The target is a bacterial DUF433 domain-containing protein.

Target sequence: MRTARQTYRTSYPHIIKVDGVCGGQAIIKGTRIAVWHLVGYYYRVGMSVEDIVAEWGYLTPAQVFSALAYYHDHKAEIDAVREQNSYEHWQQEYAHAA

Starting nanobody, numbered sequentially like the target: EVQLVESGGGLVQAGGSLRLSCAASGSISRILRMGWYRQAPGKQRVVVASISRRGRTKYSNSVKGRFTISRDNAKNTVYLQMNSLKPEDTAVYYCWLVDINLNYYWGQGTQVTVSS

This is the structural model for those sequences.
Amino acid sequence: MRTARQTYRTSYPHIIKVDGVCGGQAIIKGTRIAVWHLVGYYYRVGMSVEDIVAEWGYLTPAQVFSALAYYHDHKAEIDAVREQNSYEHWQQEYAHAA
Amino acid sequence: EVQLVESGGGLVQAGGSLRLSCAASGSISRILRMGWYRQAPGKQRVVVASISRRGRTKYSNSVKGRFTISRDNAKNTVYLQMNSLKPEDTAVYYCWLVDINLNYYWGQGTQVTVSS
Repeated sequence: MRTARQTYRTSYPHIIKVDGVCGGQAIIKGTRIAVWHLVGYYYRVGMSVEDIVAEWGYLTPAQVFSALAYYHDHKAEIDAVREQNSYEHWQQEYAHAA
Repeated sequence: EVQLVESGGGLVQAGGSLRLSCAASGSISRILRMGWYRQAPGKQRVVVASISRRGRTKYSNSVKGRFTISRDNAKNTVYLQMNSLKPEDTAVYYCWLVDINLNYYWGQGTQVTVSS
């Protein structure tokens, strides 16, 4: 049996990748919350950082801001993850309204 | 596995009021935001209003001051109070929600018809 999952650091101390967690996506260290989740909460759902911290009582503003900053440095990576996940129904409907 | 059931639609004279309700049921993950969009005949769907779990509201410019969205988190239910209705408000109104996993759901819709 393997004794530990491989962990990959990023240039953001709060943001790591762990084999087998969220498919190896960038996550907030110590959680199963992926960066693409926080990007969706912030940009698509329209939650403020304060809303996100209130909803997730164990997150800090620093962790949330780090995830958003990571996104802006790694847009291609995170946008690919967002496209692979269940945004399609809402995005297709919303795009027609634009 | 989520079901959304709208009610409260109908026919009303211009200047009148209606109150729409939408209850979510089924295998519900934490709901982050619920709202309404509408689709008039021959037109694309447009967002009308939404409300977050914590009560923050958003409205399209065409309904601000006339419509009020509210929610009952214990019942997973969202309401749309529509006042000062205009013929332009005639549409099928669809309830929607987004959960913590960023899954979006919508209902079958309820018809609102505003006669002049």

All structures and binding effects here are model predictions, and experiments might show otherwise.

## Variant 1: positions 33 and 100

R33K+I100A is predicted to bind better than the starting design and becomes the running best. In CDR1, K33 still touches the target's V45 and adds a hydrogen bond to its backbone. In CDR3, A100 gives up target W56 but keeps the backbone hydrogen bond to Y41. The pose shifts, bringing binder W106 against target E93, so the gain cannot be assigned to either substitution.

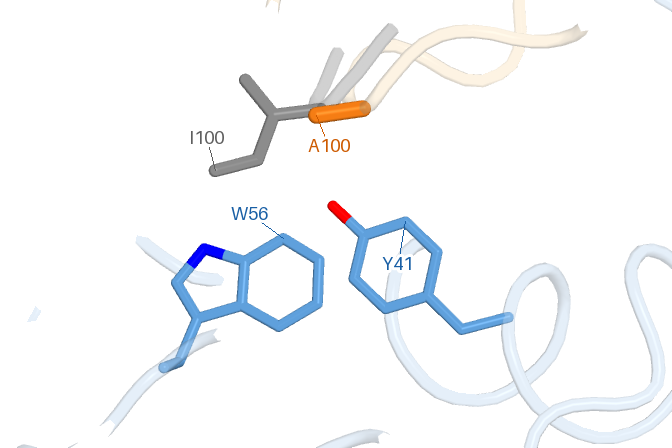
I100A beside target Y41 and W56, with the old side chain gray, the new one orange and target residues blue. Here and below, any dashes link polar atoms that lie close in one sampled model; the text goes by what most predictions agree on, which may be fewer bonds.

## Variant 2: positions 30, 101 and 104

R30P+N101G+Y104F is expected to be a weaker binder than the running best. Proline forfeits both links from R30 to the target's E55, a salt bridge and a backbone hydrogen bond, which may explain the decline. F104 moves from target R44 and Y94 to W90, position 101 remains peripheral, and binder W106 leaves E93.

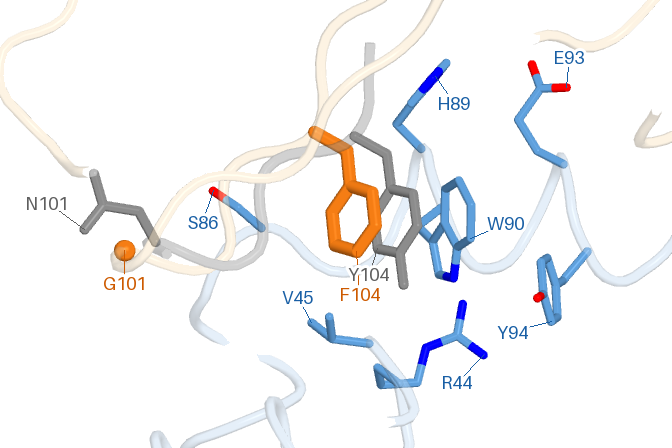
Y104F and N101G near target R44, W90 and Y94.

## Variant 3: positions 54 and 56

R54S+R56G is inferior by the score. The two CDR2 arginines had reached the target's A54 and formed a salt bridge with D51, respectively. Their small, neutral replacements hold no stable contact and the pose moves, suggesting that this acidic stretch favors long, positive side chains.

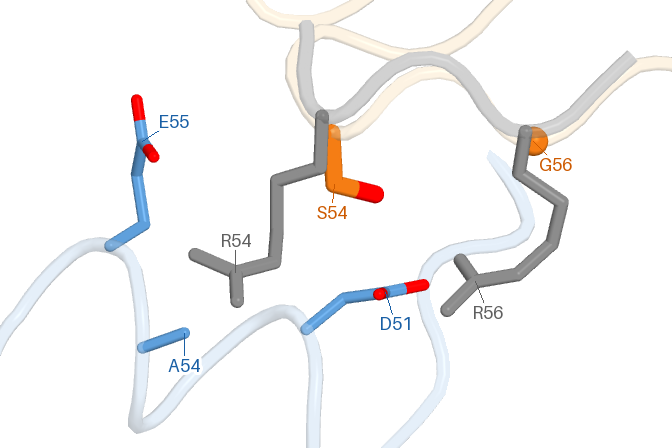
R54S and R56G opposite target D51, A54 and E55.

## Variant 4: positions 30 and 102

Binding is predicted to be far worse with R30L+L102P. L30 cannot pair with the charge of target E55 and only grazes it. L102 had rested against target W36, H37, G40 and Y41, whereas proline retains just W36 and Y41 in an altered pose. Either loss could account for the result.

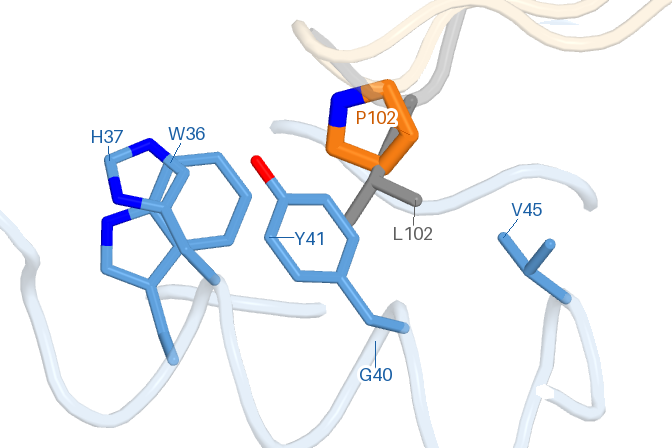
L102P against target W36, H37, G40 and Y41.

## Variant 5: positions 54 and 103

R54V+N103P is far inferior by the score, and the complex cannot be modelled reliably. In the running best, R54 touches the target's A54 and N103 hydrogen-bonds to its H89. Proline may distort CDR3 next to L102, although its effect is inseparable from that of the valine.

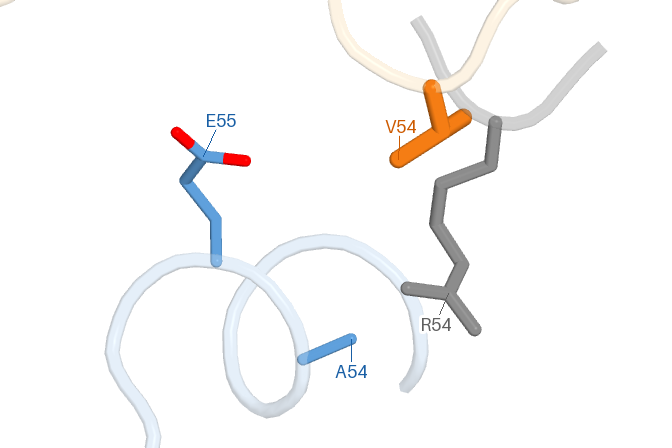
R54V with target A54 and E55.

## Variant 6: positions 53 and 100

R53S+A100V is predicted to bind about as well as the running best, which stays. Serine replaces the salt bridge to target E55 with a hydrogen bond. V100 keeps its backbone bond to Y41 and reaches target W56, while binder L102 loses H37. These changes may offset one another, or each may matter little.

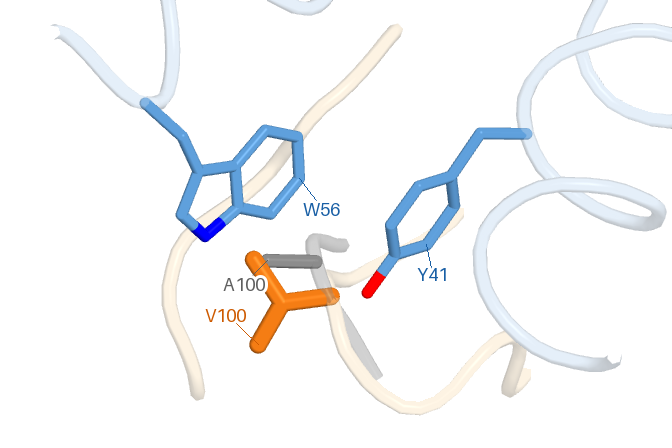
A100V beside target Y41 and W56.

## Variant 7: positions 33, 102 and 104

K33R+L102F+Y104H is expected to be a much weaker binder. No dependable pose emerges, so the new contacts are unknown. All three replaced residues had engaged the target helix running from W36 to V45, and one possibility is that phenylalanine is too bulky for the place L102 occupies.

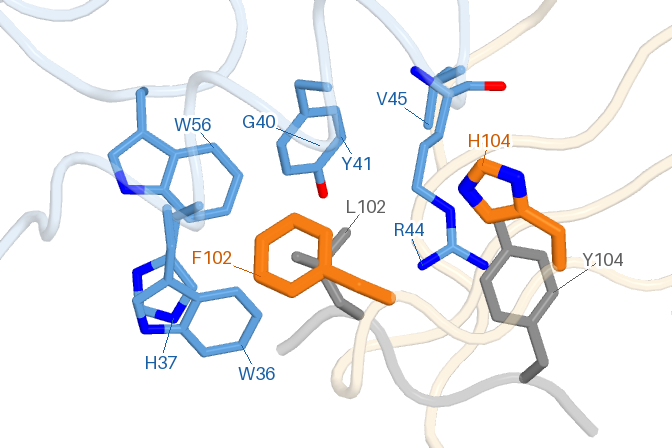
L102F and Y104H along target W36, Y41, R44 and V45.

## Variant 8: positions 53 and 56

R53Q+R56K leaves the score essentially unchanged and is not retained. K56 preserves the salt bridge to target D51, while Q53 merely brushes E55. Binder R45 and W106 both lose target E93. Together with variant 6, this suggests that the charge at position 53 is dispensable.

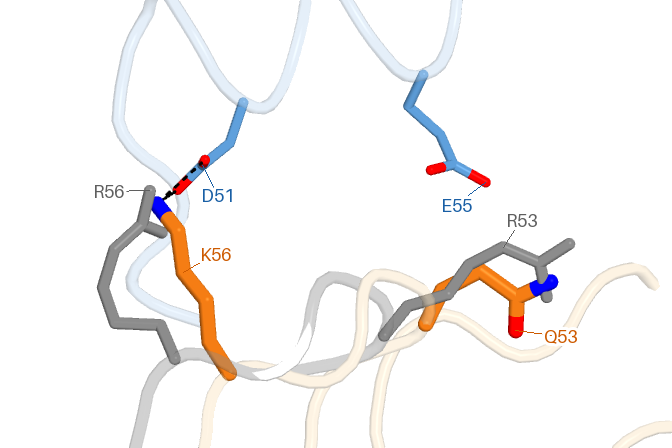
R56K and R53Q facing target D51 and E55.

## Variant 9: positions 53 and 102

R53K+L102F is predicted to bind far worse. K53 maintains the salt bridge to target E55, and F102 keeps the leucine's partners while adding V45. Binder R30 gains target W56 as W106 loses E93. These contacts do not explain so large a drop, but the earlier tolerance at position 53 casts suspicion on the phenylalanine.

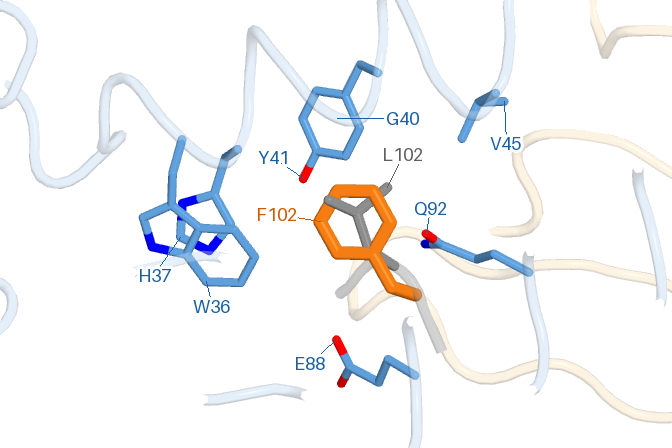
L102F among target W36, H37, G40, Y41 and V45.

## Variant 10: positions 30, 32 and 102

By the score, R30Q+L32M+L102I is far inferior. Q30 loses the bonds to target E55. M32 keeps target W56 but trades Y41 for M47 and E55, and I102 touches the same residues as leucine. The pose shifts, and binder Y104 parts from target R44. The lost charge and altered hydrophobic shapes are all plausible causes.

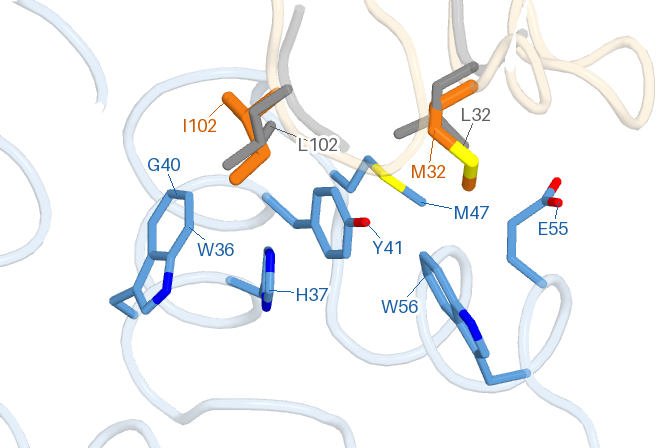
L102I and L32M near target W36, Y41, M47 and W56.

## Variant 11: positions 32 and 56

A much weaker binder is expected from L32Y+R56N, which yields no trustworthy pose. L32 had lain against the target's Y41 and W56, where a tyrosine ring may not fit. Asparagine also lacks the charge with which R56 paired with target D51.

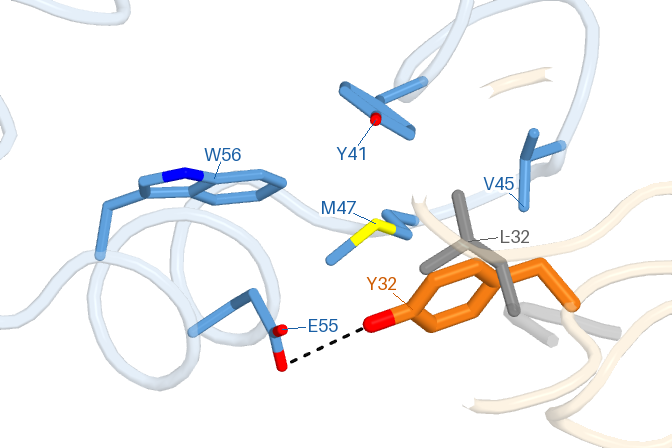
L32Y with target Y41, M47 and W56.

## Variant 12: positions 30 and 32

R30K+L32T is predicted to bind much worse, and its placement on the target is uncertain. Lysine conserves the charge that faced target E55, though not arginine's hydrogen-bonding geometry. Threonine is shorter and more polar than leucine, so it probably suits the aromatic surface of target Y41 and W56 poorly.

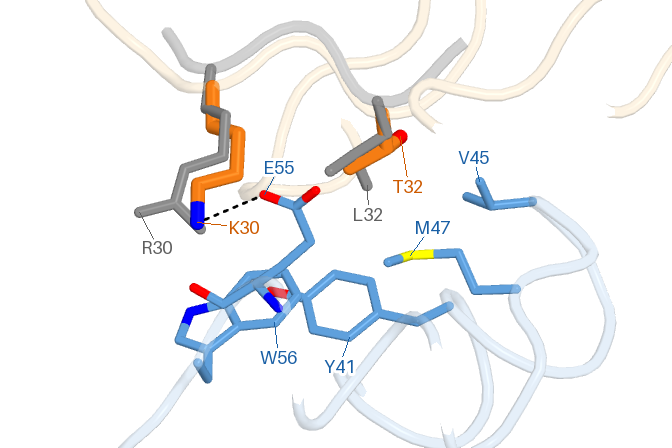
L32T and R30K near target Y41, E55 and W56.

## Variant 13: positions 33 and 56

K33R+R56N is inferior by the score. In a shifted pose, R33 touches target V45 without bonding to its backbone, and N56 abandons D51. The decline is milder than in variant 11, which shares R56N, hinting that L32Y did additional harm there.

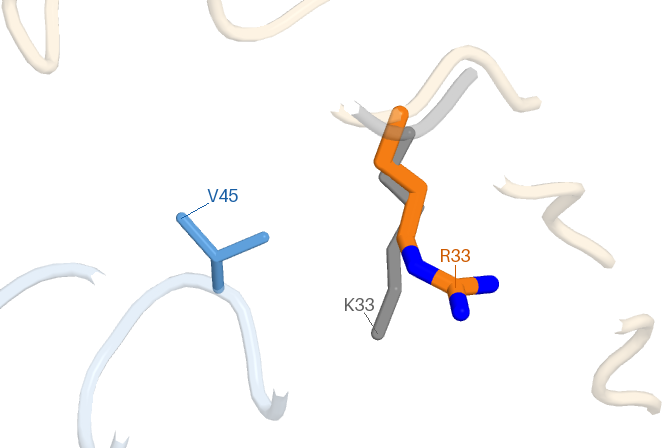
K33R beside target V45.

## Variant 14: positions 52 and 104

S52T+Y104W is expected to be a stronger binder and becomes the running best. Neither residue at position 52 holds a lasting target contact. W104 keeps target R44 and exchanges Y94 for V45, while binder R45 loses its salt bridge to E93. The broad indole ring may cover this helix better, although an indirect contribution from T52 remains possible.

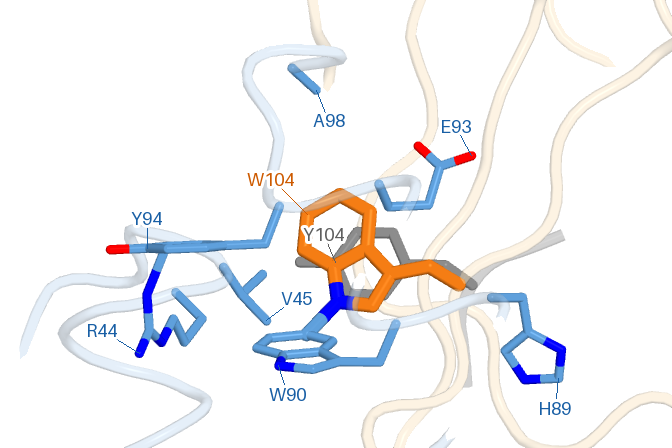
Y104W near target R44, V45 and Y94.

## Variant 15: positions 54 and 103

R54K+N103R is predicted to bind about equally well, and the running best stands. K54 touches target A54 as arginine did, and position 103 stays only loosely associated with H89. Binder R56 gains packing against target D51 while L102 loses H37, apparently to little net effect.

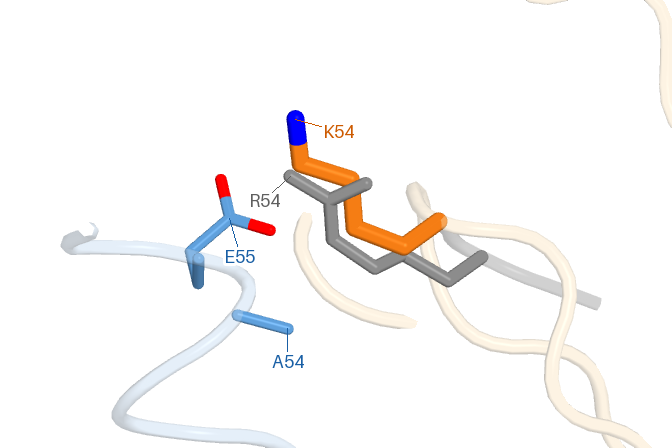
R54K beside target A54 and E55.

## Variant 16: positions 33 and 104

Predicted binding is worse for K33R+W104Y, which restores two starting residues. R33 here matches both of the lysine's interactions with target V45. Y104, however, leaves target R44 and V45 for W90, and binder W96 picks up Y94. This supports a preference for tryptophan at 104 without isolating it.

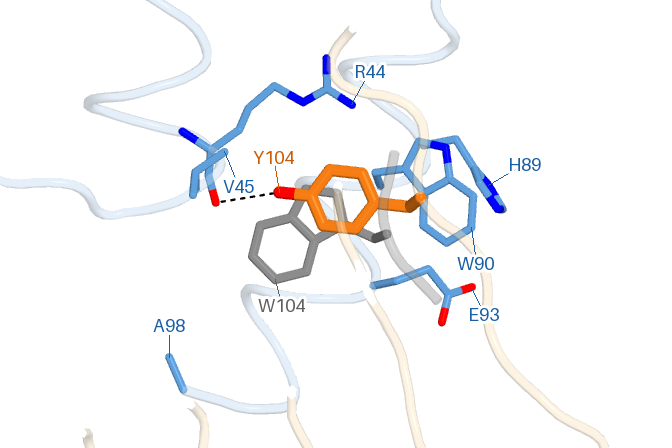
W104Y near target R44, V45 and W90.

## Variant 17: positions 32, 54 and 103

L32I+R54K+N103R is superior by the score and becomes the running best. Since it differs from variant 15 only by L32I, isoleucine appears to supply the gain in this background. I32 meets the same target residues as leucine now does (Y41, M47, E55 and W56), so any better fit is subtle. K54 adds target E55, and R103 still just skims H89. Binder K58 gains a hydrogen bond to the backbone of target G46, while R30 loses its own to E55.

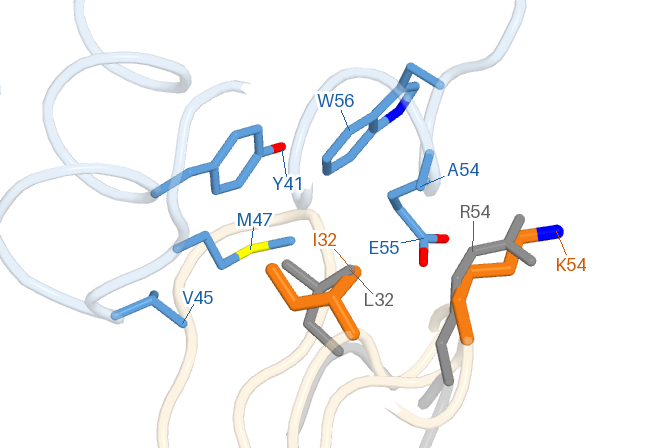
L32I and R54K among target Y41, M47, A54, E55 and W56.

## Variant 18: positions 33, 100 and 105

K33L+A100M+Y105K is expected to be a far weaker binder. L33 touches target V45 but cannot hydrogen-bond to it, M100 keeps the backbone bond to Y41, and position 105 remains unengaged. Binder L102 loses target H37, while T52, R56 and K58 gain contacts around E50 and D51. The lost hydrogen bond or the larger residue at 100 may outweigh these additions.

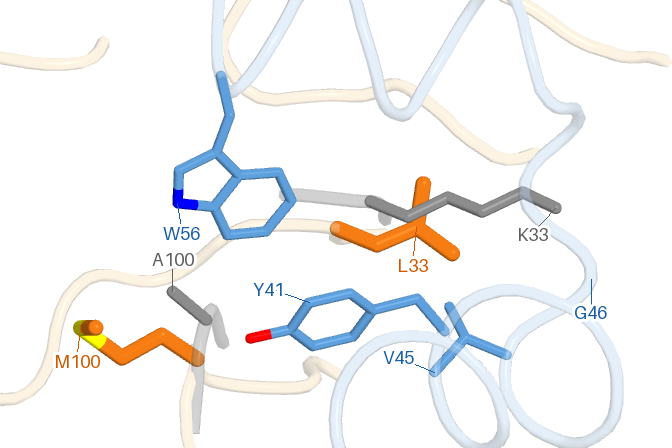
A100M and K33L near target Y41, V45 and W56.

## What the predictions favor

The best design overall is variant 17, carrying L32I+R33K+S52T+R54K+I100A+N103R+Y104W. It is predicted to bind far better than the starting nanobody, with a confidently modelled interface.

Final sequence: EVQLVESGGGLVQAGGSLRLSCAASGSISRIIKMGWYRQAPGKQRVVVASITRKGRTKYSNSVKGRFTISRDNAKNTVYLQMNSLKPEDTAVYYCWLVDANLRWYWGQGTQVTVSS

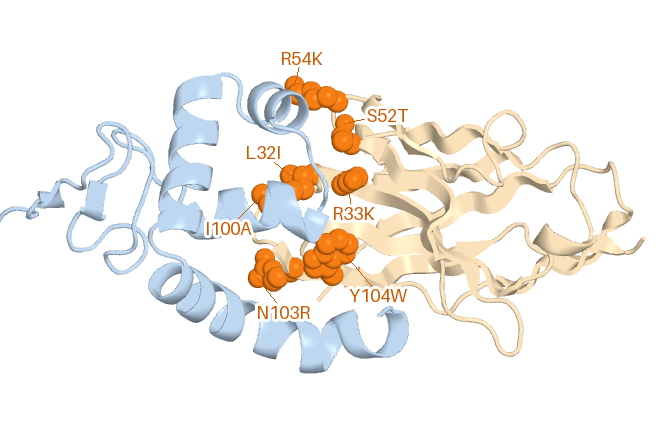
The final complex, with the target pale blue, the binder pale orange and side chains that differ from the start as orange spheres.

The predictions favor closely fitted hydrophobic side chains on the target's W36 to V45 helix and its neighbors: isoleucine at binder position 32 against Y41, M47 and W56, leucine at 102 against W36, H37, G40 and Y41, and tryptophan at 104 joining V98 on V45. Lysine at 33 bonds to the backbone of target V45, and a small residue suffices at 100, whose own backbone engages Y41.

The target's acidic stretch favors positive partners, chiefly binder R30 for E55 and arginine or lysine at 56 for D51. Position 54 accepts either basic residue, and 53 tolerates serine or glutamine.

The predictions argue against replacing R30 or L102, removing the charge at 33, 54 or 56, placing tyrosine, threonine or methionine at 32, and introducing proline at 103. Each of these was tried only alongside other substitutions, so its individual cost remains an inference.